# Side-chain swaps in a nanobody against a meta cleavage enzyme subunit

The surface that the nanobody covers is made of helices and their connecting loops, and it mixes aromatic and methionine side chains with polar groups. It belongs to a subunit of a meta cleavage enzyme from Pseudomonadota, and the sequence shown may be one domain of that protein. All structures and outcomes here are computed predictions, not laboratory results.

Target sequence: MGTTASYPVNRLMQELFTNPGNVELFRADREALYERYGLSSAQRAALDEGGFGALTAVGLHPVLQMHHFMLTNPMAPDFVSVKAYRKMVDRNG

Starting nanobody (VHH): QVQLVESGGGVVQPGRSLRLSCAASGFTSSIDVMGWYRQAPGKQRELVASIIVQFGITNYADSVKGRFTISRDNSKNTMYLQMNSLKPEDTAVYYCATVVFRGGGFYQYWGQGTQVTVSS

Predicted complex (target, then binder):
Amino acid sequence: MGTTASYPVNRLMQELFTNPGNVELFRADREALYERYGLSSAQRAALDEGGFGALTAVGLHPVLQMHHFMLTNPMAPDFVSVKAYRKMVDRNG
Amino acid sequence: QVQLVESGGGVVQPGRSLRLSCAASGFTSSIDVMGWYRQAPGKQRELVASIIVQFGITNYADSVKGRFTISRDNSKNTMYLQMNSLKPEDTAVYYCATVVFRGGGFYQYWGQGTQVTVSS
Repeated sequence: MGTTASYPVNRLMQELFTNPGNVELFRADREALYERYGLSSAQRAALDEGGFGALTAVGLHPVLQMHHFMLTNPMAPDFVSVKAYRKMVDRNG
Repeated sequence: QVQLVESGGGVVQPGRSLRLSCAASGFTSSIDVMGWYRQAPGKQRELVASIIVQFGITNYADSVKGRFTISRDNSKNTMYLQMNSLKPEDTAVYYCATVVFRGGGFYQYWGQGTQVTVSS
């Protein structure tokens, strides 16, 4: 799932998932978090653009891709129920 | 040129089935979500069913759960909506839609719509 090259982007997104305080920093100044976690320019570009193809290309874990979508896109509730999201989290674990 | 072409609408009696198709072409980037919306006269357009392409995650409006099924054929870039146990309340113009997420926002593309009428 994660490789050594993808570790920084997975670590950053895992931290946002588990520590709500970092969500505020991400929304206010995501570049600070990118620098803190040592993200490559490709990883930063993928997180800024979004889209599941780009996030896959930089090795972001599927659950964290969905979390990124839910965090960054106001349309996410239209396409993902809480039940479906929980099921994906449980399966990938 | 991005193009979405719906087919399969028609007039049917309550309790019957229809299958809608949507063929997508002209996309230069990955489609993130494919879905069906509907709009009845005097009502706002509402999401009926969607699929997140990469993960196969589906979502349905409560009013159609258990009766409608969204699916896709990746080899043809075609999406389907199987509509079983149709009710008069399902009467609407049905639109195929796709969503591409970019830059914290999104682009939405729409088909022309196909009429579904459920009446005795």

Numbering runs sequentially along each chain and follows no antibody scheme. CDR1, CDR2 and CDR3 are the nanobody's variable loops. Each candidate is made from the best design so far and compared with it.

## CDR1 and CDR3 around target E49, F52 and F79

The first candidate carries F101Y in CDR3, where the phenylalanine rests against target F52, F69, N73 and F79. Predicted binding drops with this swap. The tyrosine lies against target G50, G51, H68 and F69, with hydrogen bonds to H68 and T72 and a main-chain bond to G51, while binder S50 and I52 lose target F79. The new bonds may not repay the cost of fitting a larger, more polar side chain here, and the swap is discarded.

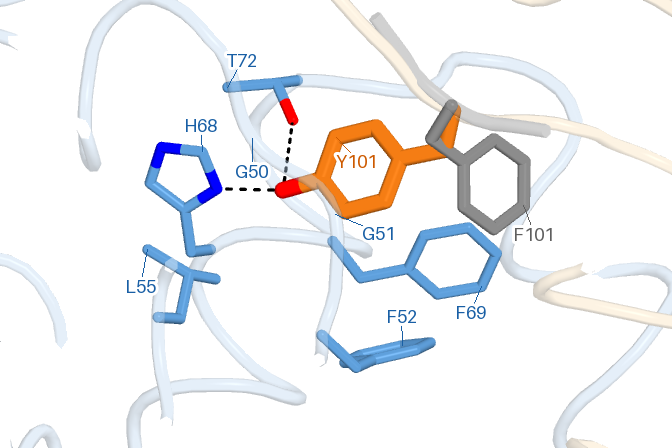
F101Y with target G50, G51, H68, F69 and T72, showing the old side chain in gray, the new one in orange and target residues in blue. These views use one predicted model apiece and draw its polar contacts as dashes; a bond that most other predictions lack is treated as absent in the text.

V33I lengthens a CDR1 valine that touches target F79. According to the prediction, this variant binds about as well as the starting design. The isoleucine reaches target F69 as well as F79, but binder I52 loses F79 and the CDR3 bonds to target E49 rearrange. Gains and losses may cancel, and V33 stays.

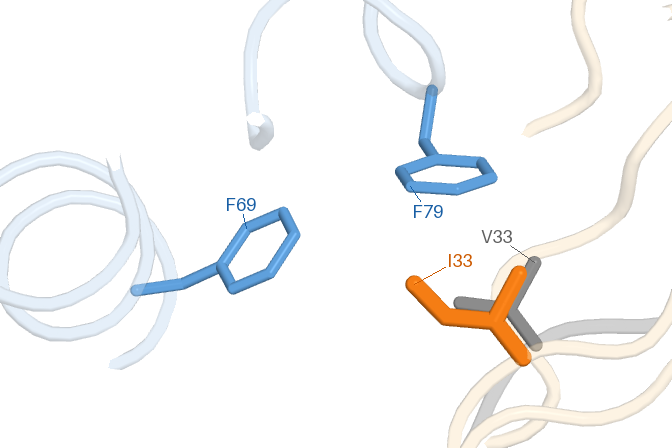
V33I beside target F69 and F79.

D32S shortens a CDR1 aspartate that lies against target F52 and hydrogen-bonds to its backbone. Computed affinity is far lower than that of the best design so far. The variant cannot be placed on the target with confidence, so its contacts are unknown. The aspartate may anchor CDR1 in a way that the shorter, neutral serine cannot, and D32 is kept.

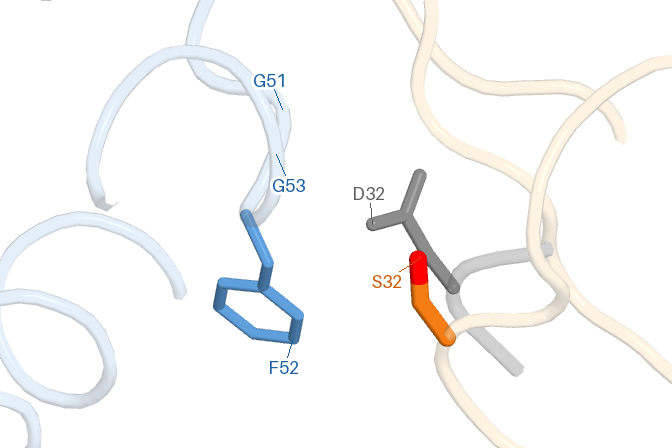
D32S beside target G51, F52 and G53.

R102S replaces a CDR3 arginine that forms a salt bridge with target E49. The swap leaves predicted affinity about as it is. The serine only grazes E49, suggesting that the bridge contributes little, as is common for ion pairs that compete with water. The swap is not carried forward.

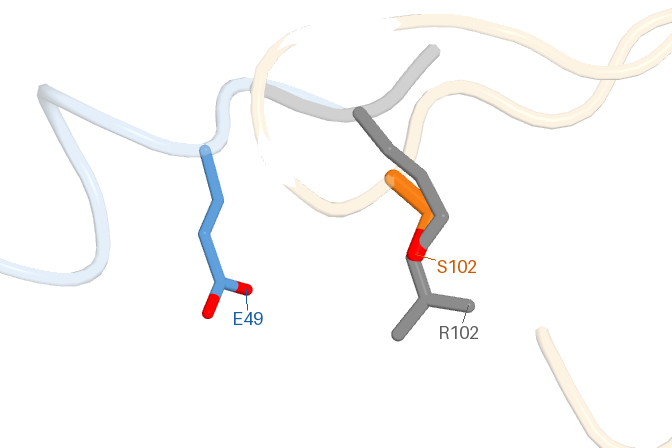
R102S beside target E49.

## The loops facing target F52, P62 and F69

F55L/F101V replaces two rings with smaller aliphatic groups. Binder F55 in CDR2 contacts target F52, P62, Q65, M66 and M88, while F101 contacts target F52, F69, N73 and F79. The pair seems to enhance modelled affinity greatly, and this candidate becomes the best design so far.

L55 keeps target F52 and P62, and V101 settles against target G50, G51 and F69. The nanobody shifts, so that target F79 leaves binder V33, S50 and I52 and meets framework Y37, which also hydrogen-bonds to its backbone. Binder V33 now touches target F69. The smaller side chains probably let the nanobody seat itself more favorably, although neither swap can be credited alone.

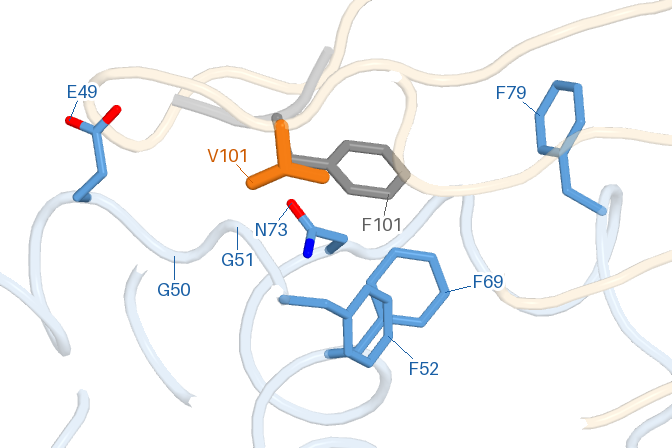
F101V among target G50, G51, F52, F69, N73 and F79.

V33I/V99P changes the CDR1 valine next to target F69 and a CDR3 valine next to target F79. Predicted binding drops sharply, and no reliable placement emerges. Since V33I alone is neutral in the starting design, suspicion falls on proline, which restricts the backbone and removes an amide hydrogen. However, the shifted interface might also leave less room for isoleucine. Both valines stay.

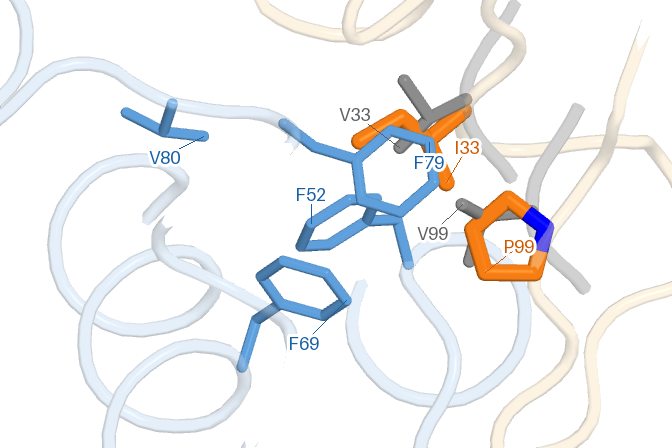
V33I/V99P with target F52, F69, F79 and V80.

## CDR3 and CDR2 along target P62 to M88

F106Y adds a hydroxyl to a CDR3 ring nestled among target F69, N73, M75, A76 and F79. According to the prediction, this variant binds far worse than the best design so far. The tyrosine touches only target T72 and N73, with a hydrogen bond to T72. Binder V101 also loses target F69, and binder W110 loses target F79. The hydroxyl probably draws the ring out of a largely nonpolar niche, and the swap is rejected.

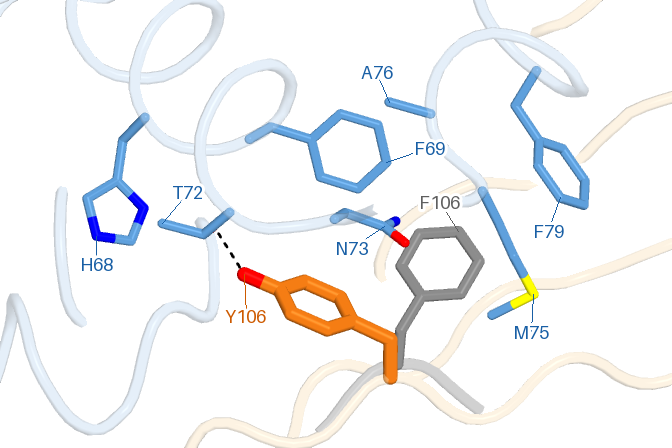
F106Y with target F69, T72, N73, M75, A76 and F79.

V99L/G104N alters the valine beside target F79 and a CDR3 glycine whose main chain bonds to those of target D48 and E49. Computed affinity is much lower. L99 reaches target F69 as well as F79, but binder V101 and F106 both lose F69, and N104 makes no lasting contact. Leucine may crowd its neighbors, or asparagine may disfavor the loop shape that glycine allows. Neither swap is kept.

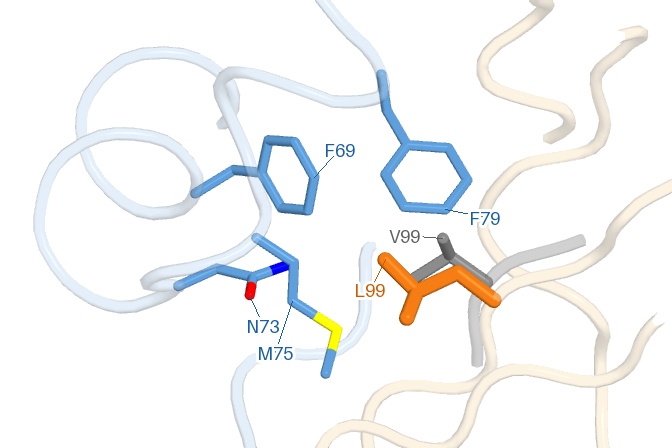
V99L with target F69, N73, M75 and F79.

L55Y/V101F puts rings where the leucine touches target F52 and P62 and the valine touches target G50, G51 and F69. The pair greatly weakens predicted affinity. Y55 adds target M66 and M88 and hydrogen-bonds to Q65 and the P62 backbone, while F101 lies against target F52, F69 and N73. The nanobody shifts, returning target F79 from binder Y37 to V33, S50 and I52. Bulk at these positions appears to restore the starting arrangement, and the candidate is discarded.

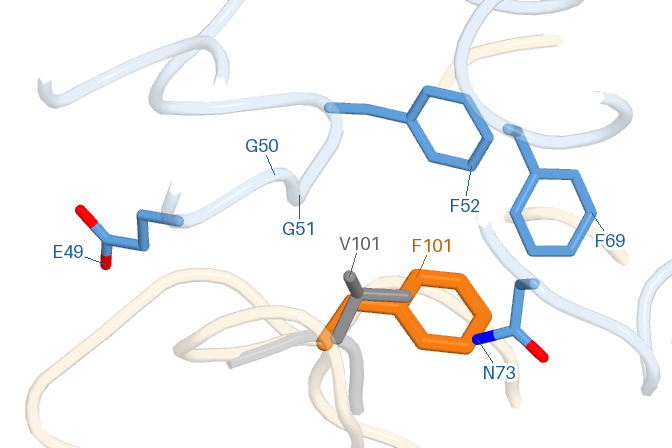
V101F with target G50, G51, F52, F69 and N73.

N59I/F106T changes a CDR2 asparagine beside target S81 and the ring that spans target F69, N73, M75, A76 and F79. The pair seems to diminish modelled affinity severely. I59 touches target V80, S81 and A84, whereas T106 retains only target N73, with a hydrogen bond. Losing the ring probably outweighs any gain in CDR2, though the effects are not separated. Neither swap is adopted.

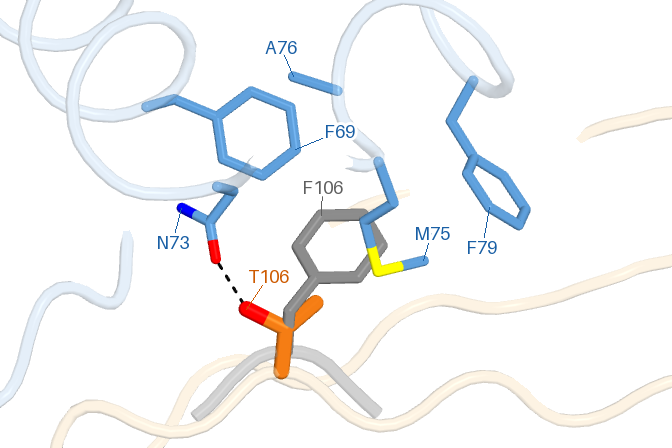
F106T with target F69, N73, M75, A76 and F79.

Q108D places a shorter, acidic side chain at a CDR3 position that touches target F79. Predicted binding rises, and this candidate becomes the best design so far. D108 still touches F79. Elsewhere, binder N59 gains target A84, and binder K65 comes near the like-charged target K87. These small changes do not clearly explain the improvement.

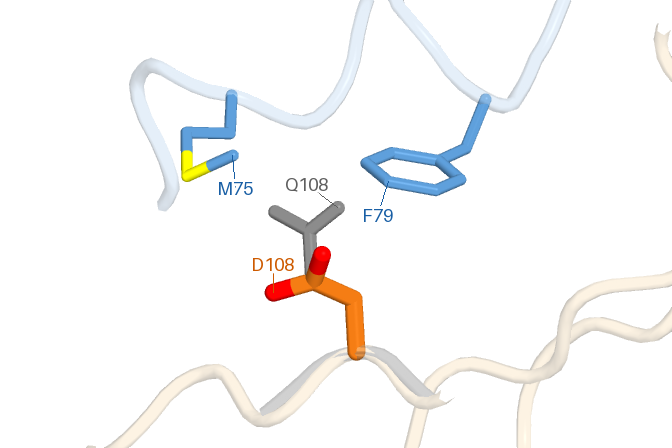
Q108D beside target M75 and F79.

I57L/F106V alters a CDR2 isoleucine against target M88 and the phenylalanine in the niche between target F69 and F79. According to the prediction, this variant binds far worse. L57 keeps M88, but V106 reaches only target N73 and M75, losing F69, A76 and F79. Valine is nonpolar but probably too small for the niche, although a cost from I57L cannot be excluded. Both swaps are dropped.

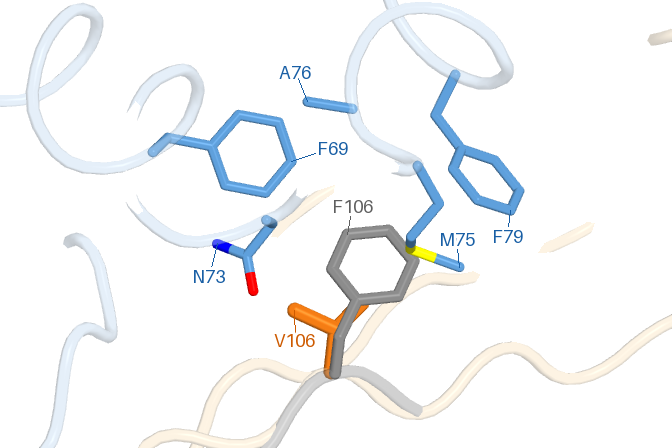
F106V with target F69, N73, M75, A76 and F79.

## Around target F52, M66 and F69

I52F/F106V combines the same CDR3 swap with a larger residue at binder I52, which sits against target F52 and M66. Computed affinity is far lower, and the variant has no dependable position on the target. A ring at binder position 52 might crowd the interface, but F106V could account for the loss by itself. The candidate is set aside.

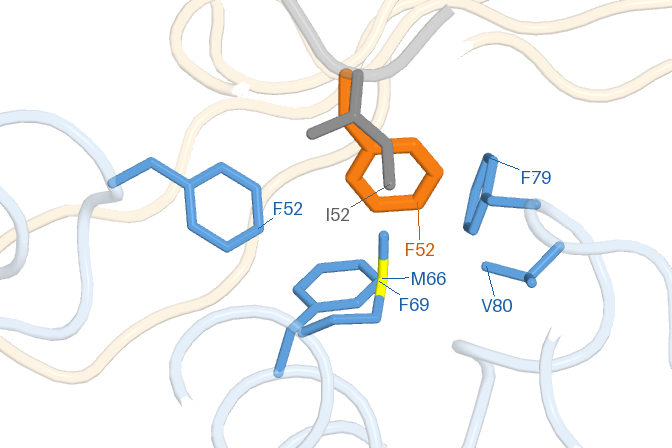
Binder swap I52F with target F52, M66, F69, F79 and V80.

I52L/F106Y reshapes the isoleucine against target F52 and M66 and adds a hydroxyl to the ring between target F69 and F79. The pair strongly weakens predicted affinity. L52 keeps both partners and adds target V80. Y106 holds target N73, M75 and F79 but loses F69 and A76. Given the result for F106Y alone, tyrosine is the likelier cause, and neither swap is retained.

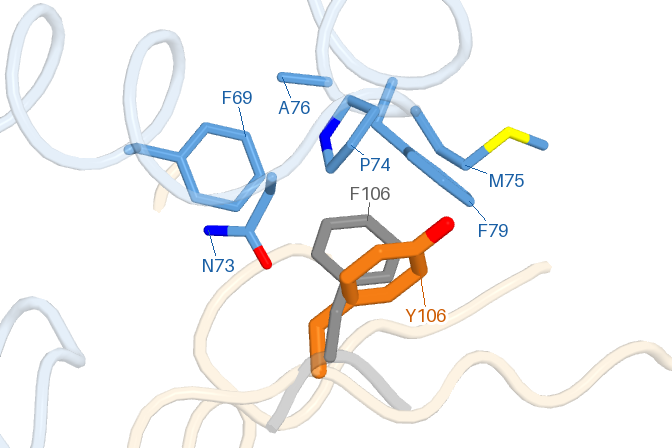
F106Y with target F69, N73, P74, M75, A76 and F79.

D32S is now made in the best design so far, where the aspartate still touches target F52 and bonds to its backbone. The swap seems to diminish modelled affinity greatly, again leaving no trustworthy placement. The same result in two backgrounds supports an anchoring role for D32, which stays.

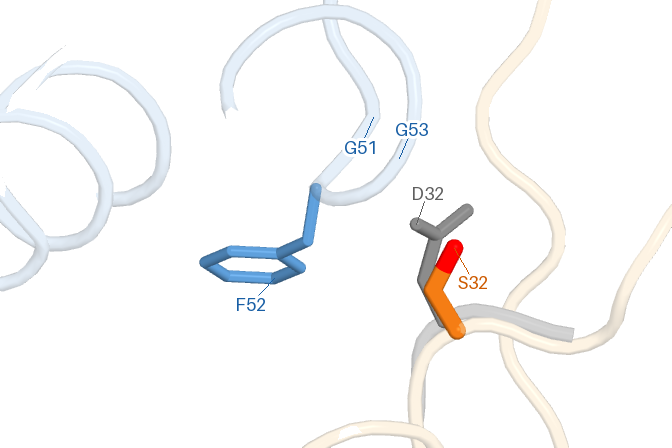
D32S laid onto the earlier design's pose, beside target G51, F52 and G53.

L55V/V101F shortens the leucine against target F52 and P62 and enlarges the valine against target G50, G51 and F69. Predicted binding drops steeply, and the complex is too uncertain for contacts to be assigned. Phenylalanine at binder position 101 fares poorly with either a large or a small residue at 55, which hints that its bulk is unfavorable, although V55 may also be too short. The candidate is discarded.

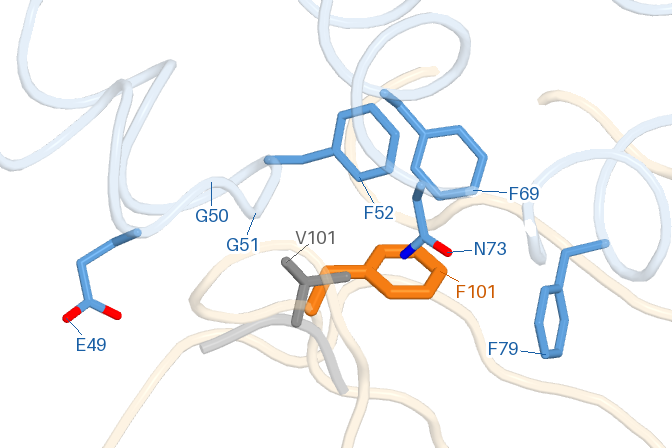
V101F with target G50, G51, F52, F69, N73 and F79.

## The interface as a whole

The best design overall carries F55L/F101V/Q108D. It is predicted to bind far better than the starting nanobody, and its interface is modelled with confidence.

Final nanobody: QVQLVESGGGVVQPGRSLRLSCAASGFTSSIDVMGWYRQAPGKQRELVASIIVQLGITNYADSVKGRFTISRDNSKNTMYLQMNSLKPEDTAVYYCATVVVRGGGFYDYWGQGTQVTVSS

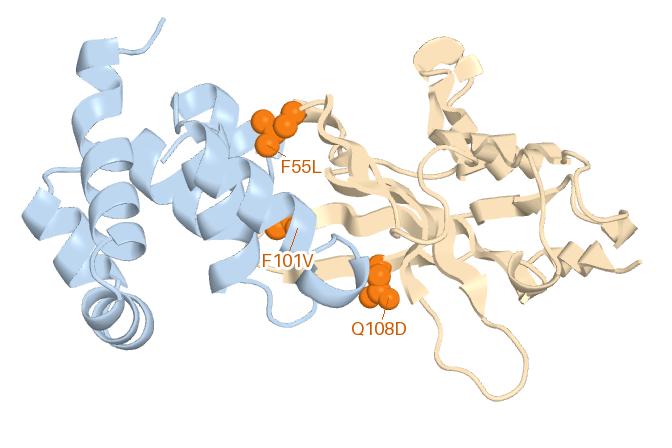
The final complex, with the target in pale blue, the binder in pale orange and the side chains of L55, V101 and D108 as orange spheres.

The predictions favor a binder that covers target F52, F69 and F79 with well-fitted nonpolar side chains and hydrogen-bonds to the nearby backbone. The clearest preferences on the binder are aspartate at 32, bonded to the backbone of target F52, and phenylalanine at 106, filling the niche formed by target F69, N73, M75, A76 and F79. Leucine at 55 and valine at 101 are favored as a pair, in an arrangement that brings framework Y37 against target F79, and aspartate is preferred to glutamine at 108. Binder I52, V99 and G104 are reasonable to keep, although they are changed only alongside other swaps. The starting salt bridge to target E49 appears dispensable.

The predictions disfavor serine at binder position 32, aromatic rings at 55 and 101 together, and tyrosine at 101 or 106. Candidates with a small residue at 106 also fare poorly. On this surface, an added side-chain hydrogen bond is not expected to make up for a poorer fit.